# Designing a nanobody against a winged helix-turn-helix regulator

The target is a winged helix-turn-helix transcriptional regulator from an Anaerolineae bacterium, possibly one domain of it.

Target sequence: MEDLSHSDAERQADIFSVLSNPKRILILRALAEGELSVGDVAQMVDISMQNASHHLRLMKDKGILIRHRKGQSIFYQIAAPEIVAGILEMDPDPAELKDE

Starting nanobody, numbered sequentially along the chain: QVQLVESGGGLVQPGGSLRLSCAASGFTGRILGTGWYRQAPGKQRELVARFTGVGIITYADSVKGRFTISGDNAKNTVYLQMNSLKPEDTAVYYCNAIAASPSGYGGSPDYWGQGTQVTVSS

All structures and binding effects here are inferred by computation, not observed in experiments.

## Design 1

Problem: In binder CDR1, R30 hydrogen-bonds to the target's A30 backbone, forms a salt bridge with its E33 and rests on its L36 and M44. In CDR3, S103 and G104 make backbone hydrogen bonds to target S73. What follows from R30->K, S103->N and G104->E?

Solution: Predicted binding is reduced, so the start remains the running best. K30 loses target E33 and L36, perhaps through shorter reach. E104 keeps the S73 bond, but N103 only grazes that residue.

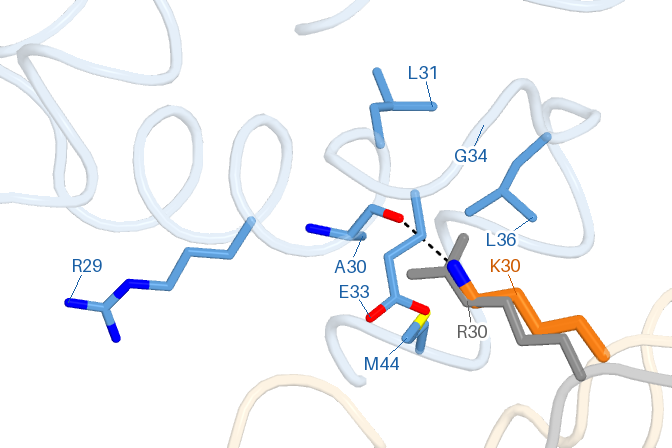
R30->K beside target A30, E33, L36 and M44, with the old side chain gray, the new one orange and target residues blue. Only one of the repeated predictions is pictured each time, with dashes for its possible hydrogen bonds; the discussion ignores those that don't recur across predictions.

## Design 2

Problem: Binder G33 in CDR1 has no steady contact. In CDR3, Y105 lies against target Q72 and bonds to its backbone, while S108 hydrogen-bonds to target D40. How does G33->R, Y105->G and S108->P fare?

Solution: It is predicted to bind better and becomes the running best. R33 bonds to target Q43 and pairs with acidic D46, while P108 packs against the target helix at G39 and Q43. Binder S101 gains hydrogen bonds to target S37 and D40. Together these gains apparently outweigh losing the tyrosine's contacts.

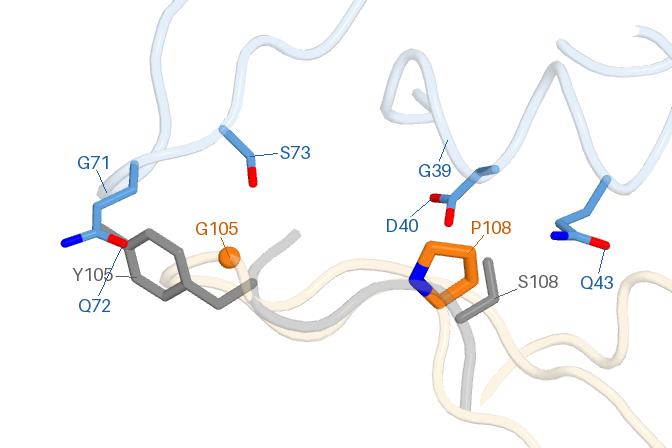
S108->P and Y105->G near target G39, D40, Q43, Q72 and S73.

## Design 3

Problem: Binder R30 touches target A30, L36 and M44, R33 holds target Q43 and D46, and G104 now lacks a steady partner. What do R30->V, R33->L and G104->S do?

Solution: Predicted binding is greatly reduced. V30 and L33 still pack, but their hydrocarbon side chains cannot reproduce the arginines' hydrogen bonds or salt bridge, a likely cost. S104 finds no partner.

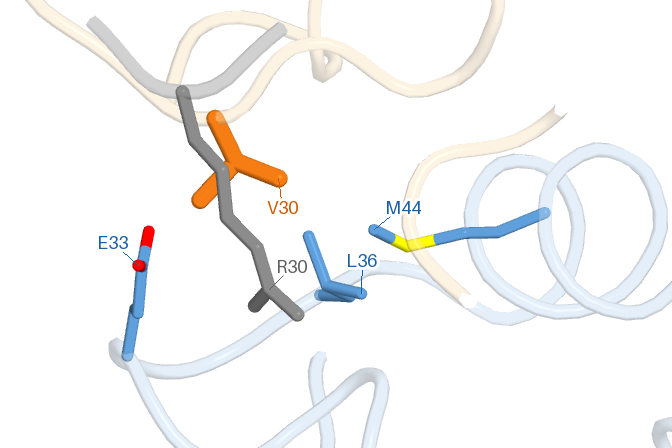
R30->V near target E33, L36 and M44, with the old binder overlaid on the new pose.

## Design 4

Problem: Binder R33 engages target Q43 and D46, G53 in CDR2 brushes target M44, and S101 bonds to target S37 and D40. What happens with R33->P, G53->K and S101->N?

Solution: The design ranks far lower, with no reliable placement on the target. Disturbing both polar anchors may be responsible, but there are no dependable contacts to check.

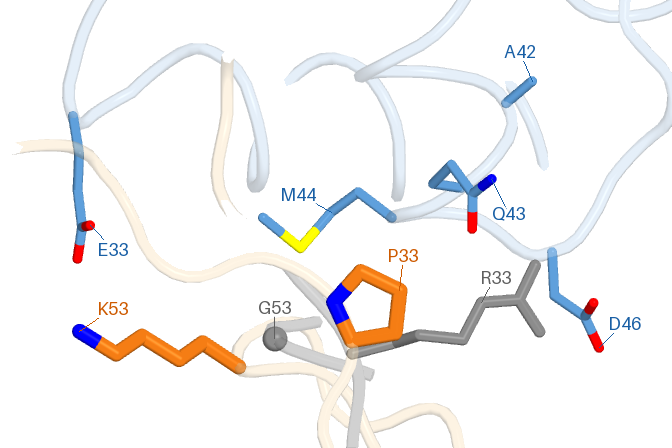
R33->P and G53->K near target E33, Q43, M44 and D46.

## Design 5

Problem: Binder G53 skims target M44, and S101 bonds to target S37 and D40. What if a hydroxyl is added at one site and removed at the other, through G53->S and S101->G?

Solution: The nanobody is predicted to bind worse. S53 gains nothing, and G101 has no stable contact. The missing serine bonds are the likeliest cause.

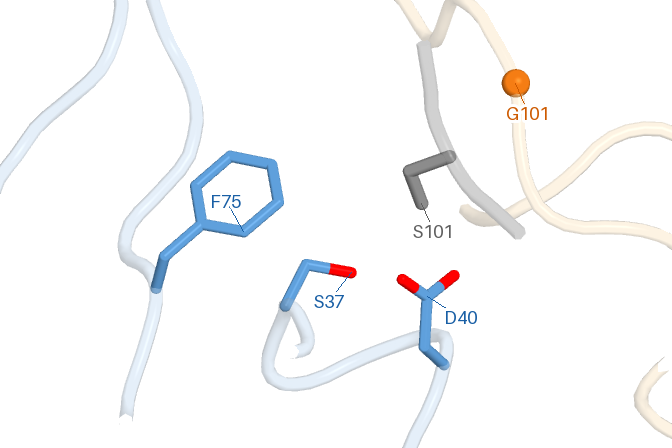
S101->G beside target S37, D40 and F75.

## Design 6

Problem: In binder CDR2, T52 packs against target M44 and bonds to its backbone, while G53 grazes it. P108 rests on target G39 and Q43. How do T52->V, G53->L and P108->H compare?

Solution: Predicted binding is much reduced, and the pose is uncertain. Valine lacks threonine's hydroxyl and the other replacements add bulk, but the cause remains unresolved.

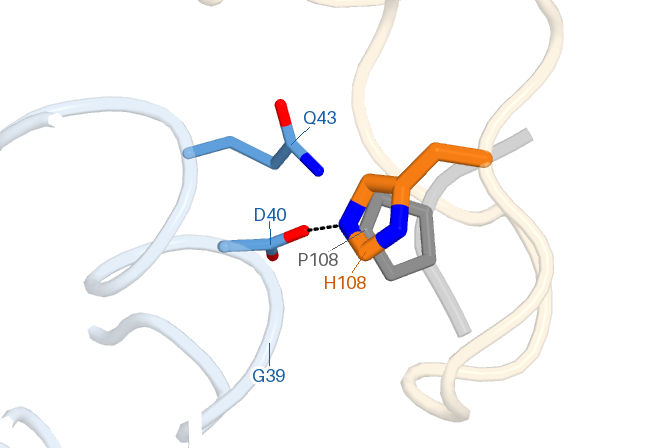
P108->H near target G39, D40 and Q43.

## Design 7

Problem: Binder T52 bonds to the target's M44 backbone, and S101 to its S37 and D40. What comes of the polar replacements T52->E and S101->N?

Solution: This design ranks far lower and has no trustworthy pose. Possibly these sites need short hydroxyl side chains, and polarity alone is insufficient.

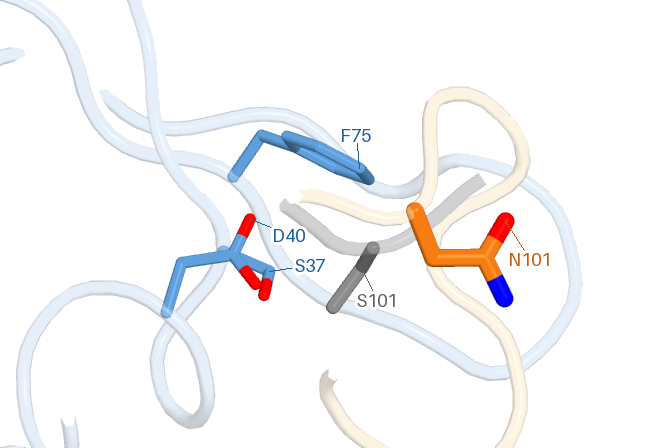
S101->N near target S37, D40 and F75.

## Design 8

Problem: Binder R33 holds target Q43 and D46, while S101 holds target S37 and D40. What is the effect of R33->H and S101->A?

Solution: Predicted binding is sharply reduced. H33 retains Q43 but, being shorter and mostly neutral, forms no salt bridge. A101 merely brushes D40. Both losses probably contribute.

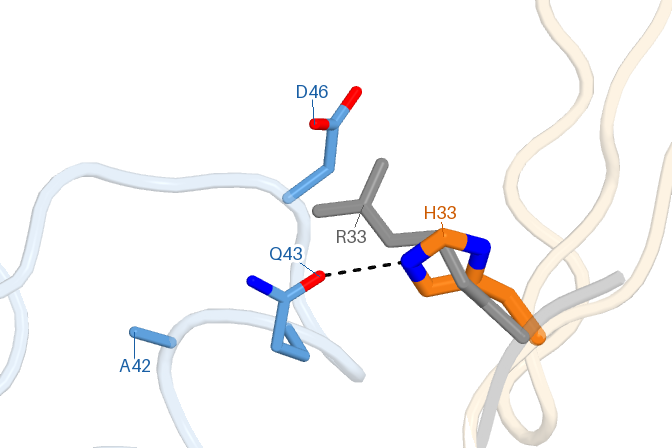
R33->H beside target A42, Q43 and D46.

## Design 9

Problem: Binder R33 contacts target Q43 and D46, A100 in CDR3 grazes target D40, and P108 lies on target G39 and Q43. Where do R33->H, A100->R and P108->N rank?

Solution: They rank far lower. R100 reaches target E35, D40 and F75, and N108 bonds to D40. However, H33 misses D46, the proline packing disappears and S101 loses bonds. The new contacts evidently fail to compensate.

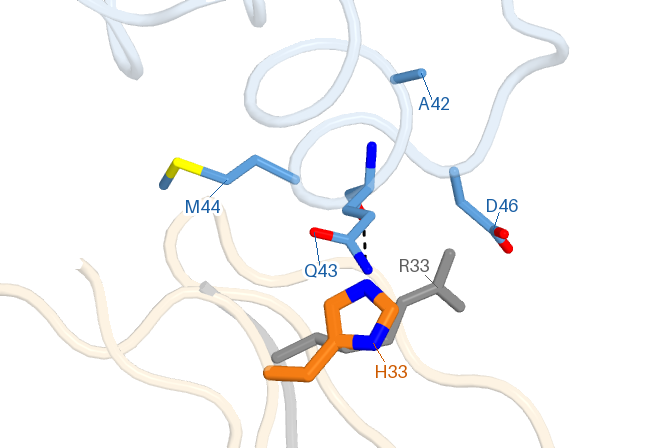
R33->H near target Q43, M44 and D46.

## Design 10

Problem: Binder G53 lightly touches target M44, as G105 and G106 do target S73. What do G53->I, G105->N and G106->R bring?

Solution: The design is predicted to bind much worse. I53 packs against M44 and N105 makes a backbone bond to S73, while R106 adds little. Binder R30 loses target M44 and S101 loses target S37, suggesting that replacing these glycines displaces other residues.

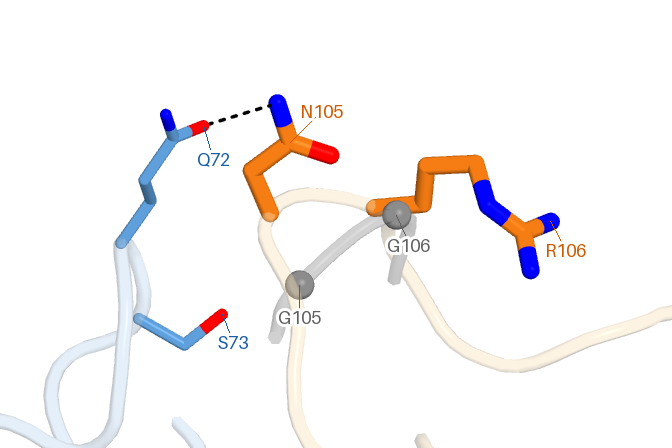
G105->N and G106->R near target Q72 and S73.

## Design 11

Problem: Binder L32 in CDR1 lies against target D40 and M44. V54 in CDR2 nestles among target L26, R29, A30 and M44, and S101 bonds to target S37 and D40. What follows from L32->M, V54->F and S101->Q?

Solution: Predicted binding is greatly reduced, with no convincing pose. Phenylalanine may overfill the valine's niche, or glutamine may disrupt the serine's bonds; neither is tested alone.

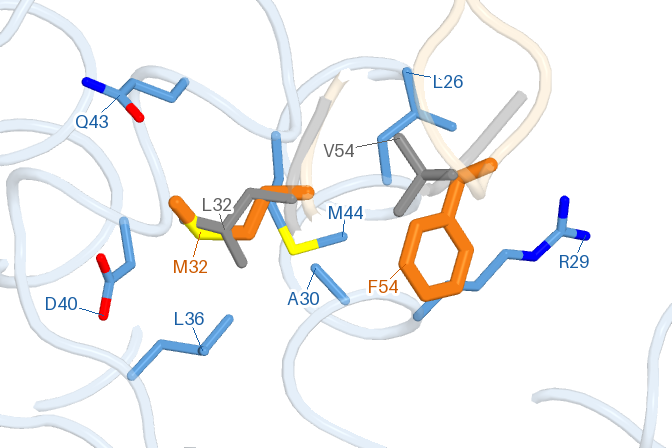
V54->F and L32->M near target L26, R29, A30, D40 and M44.

## Design 12

Problem: Binder R30 touches target A30, L36 and M44, while G105 skims target S73. How does R30->K with G105->L fare?

Solution: It ranks lower. K30 again misses L36, and L105 only brushes target Q72 and S73. Binder G104 gains a bond to S73, but S101 loses its hydrogen bonds, hinting at a shifted CDR3.

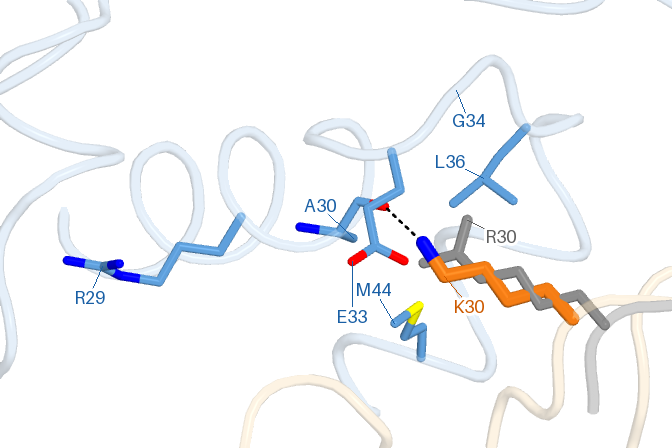
R30->K near target A30, E33, L36 and M44.

## Design 13

Problem: Binder G53 grazes target M44, and P108 packs against target G39 and Q43. What do G53->E and P108->Y change?

Solution: Predicted binding is much reduced. E53 packs against M44, and Y108 keeps the proline's partners while bonding to the G39 backbone. Yet S101 loses bonds to target S37 and D40, so the added bulk may pry the interface apart.

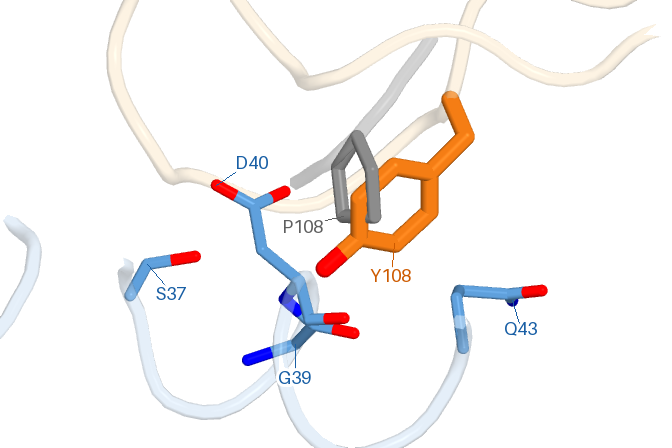
P108->Y beside target S37, G39, D40 and Q43.

## Design 14

Problem: In binder CDR3, A100 and P102 make only glancing contact with target D40 and F75, respectively. What happens with A100->K and P102->R?

Solution: Predicted binding is improved, making this the running best. K100 packs against target L36 and F75, presumably through its hydrocarbon stem. The backbones of R102 and G105 bond to target S73, while S103 meets target K70 and the Q72 backbone. Removing proline may let the loop settle against this strand region, though the two replacements cannot be credited separately.

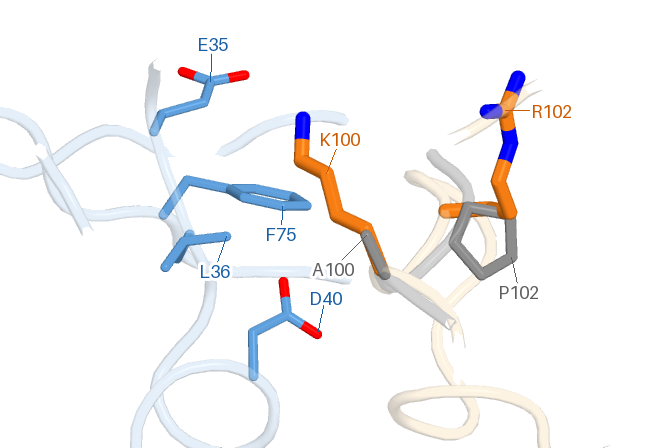
A100->K and P102->R near target E35, L36, D40 and F75.

## Design 15

Problem: Binder S101 contacts target S37, D40 and F75, R102 bonds to target S73, and S103 meets target K70 and Q72. How do S101->L, R102->K and S103->Q compare?

Solution: The design is predicted to bind worse. L101 keeps F75 and the backbone bond to D40 but lacks the hydroxyl bonds. K102 loses the S73 bond and Q103 disengages, suggesting a looser fit along the loop.

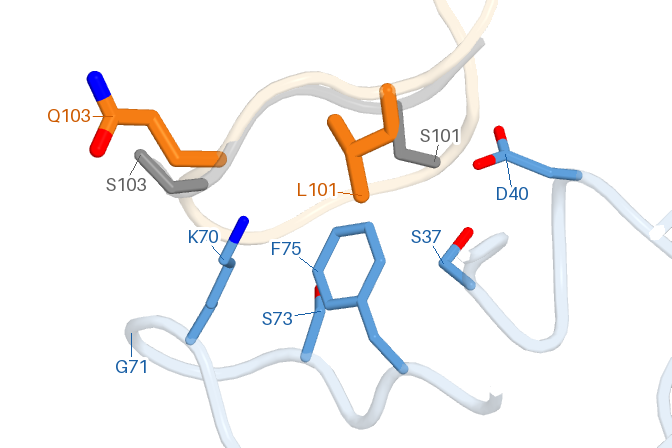
S101->L and S103->Q near target S37, D40, K70, S73 and F75.

## Design 16

Problem: Binder R30 engages target A30, E33 and M44, and G53 skims M44. In CDR2, I56 packs against target L26, V45 and D46. What results from R30->M, G53->M and I56->R?

Solution: The design ranks far lower. Both methionines make only faint contact. R56 keeps L26 and bonds to the V45 backbone, but packs less broadly. Losing R30's polar bonds and placing a charge on a hydrophobic patch are plausible costs.

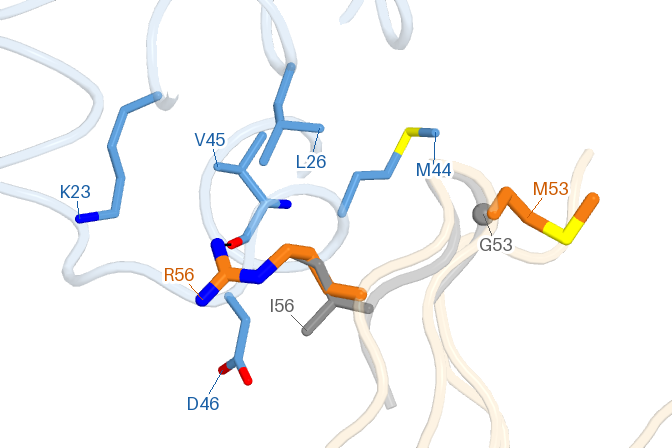
I56->R and G53->M near target L26, M44, V45 and D46.

## Design 17

Problem: Binder R33 holds target Q43 and D46, K100 rests on target L36 and F75, and P108 on target G39 and Q43. What if R33->G, K100->A and P108->S restore the starting residues?

Solution: Predicted binding is greatly reduced. S108 regains target D40, but G33 and A100 offer little. The CDR3 backbone bonds to target Q72 and S73 vanish although R102 remains, so they probably depend on support from elsewhere.

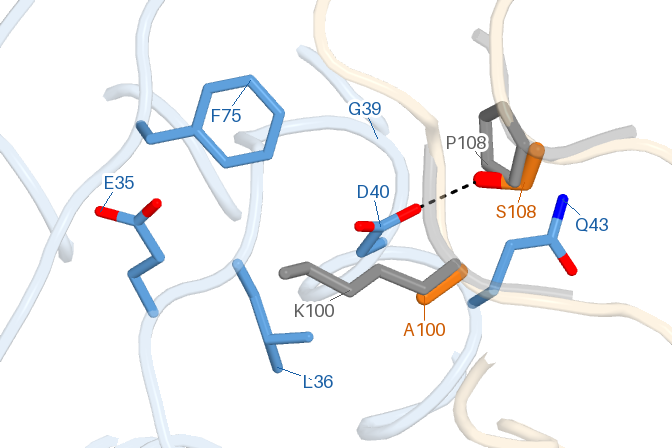
P108->S and K100->A near target L36, G39, D40, Q43 and F75.

## Design 18

Problem: Binder G53 brushes target M44, and the R102 backbone bonds to target S73. What do G53->A and R102->N do?

Solution: Predicted binding is essentially unchanged, and design 14 stays the running best. A53 still only grazes M44, and N102 keeps the backbone bond, which needs no particular side chain. Some contacts elsewhere lapse, including the salt bridge from R33 to target D46; why this costs so little is unclear.

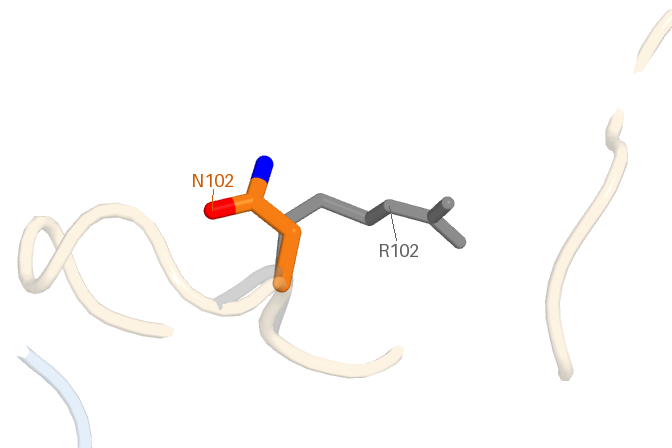
R102->N, with no target residue near enough to be drawn.

## Design 19

Problem: Binder R33 and R50, the latter in CDR2, form salt bridges with target D46. R33 also bonds to target Q43, and G53 skims target M44. What comes of R33->I, R50->K and G53->Q?

Solution: The nanobody is predicted to bind far worse. I33 only packs against Q43, and K50 scarcely reaches D46. Q53 bonds to target E33 and packs against M44, which apparently cannot offset losing the grip on D46.

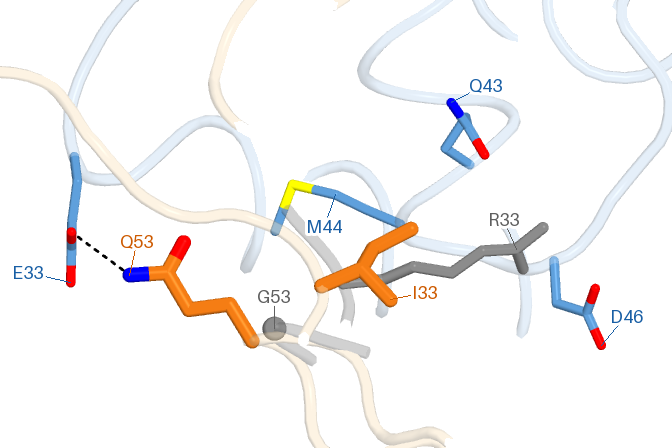
R33->I and G53->Q near target E33, Q43, M44 and D46.

## What the target wants

Design 14 is the overall best, ranking far higher than the start with a confidently predicted interface. It carries G33->R, A100->K, P102->R, Y105->G and S108->P.

Final sequence: QVQLVESGGGLVQPGGSLRLSCAASGFTGRILRTGWYRQAPGKQRELVARFTGVGIITYADSVKGRFTISGDNAKNTVYLQMNSLKPEDTAVYYCNAIAKSRSGGGGPPDYWGQGTQVTVSS

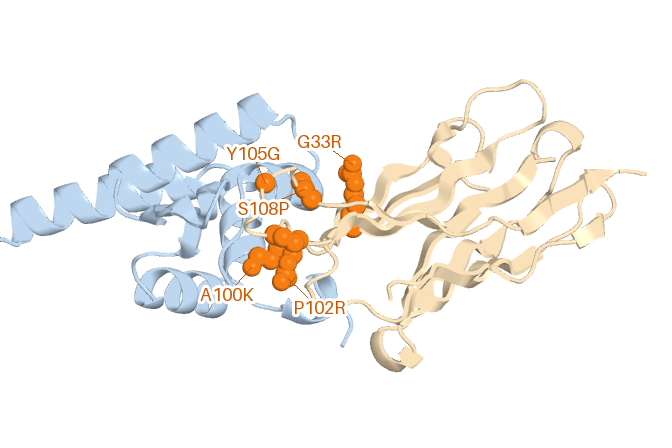
The final complex, with the target pale blue, the binder pale orange and side chains that differ from the start shown as orange spheres.

The predictions favor arginine at binder positions 30, 33 and 50, facing target E33 and D46, with T58 also bonding to D46. Compact hydrophobic residues L32, V54 and I56 cover the patch around target L26, M44 and V45, while I98 and P108 rest against target Q43. Short hydroxyl side chains suit T52, at the target's M44 backbone, and S101, at its S37 and D40.

In CDR3, the predictions favor a long side chain such as K100 against target L36 and F75, and a loop whose backbone can bond to target Q72 and S73. Position 102 accepts arginine or asparagine.

They disfavor replacing R33 or S101, exchanging P108 for a larger or polar residue, and putting anything bigger than alanine at position 53. Because replacements always come in groups, these preferences are inferences, and new contacts seem to help only when the existing anchors hold.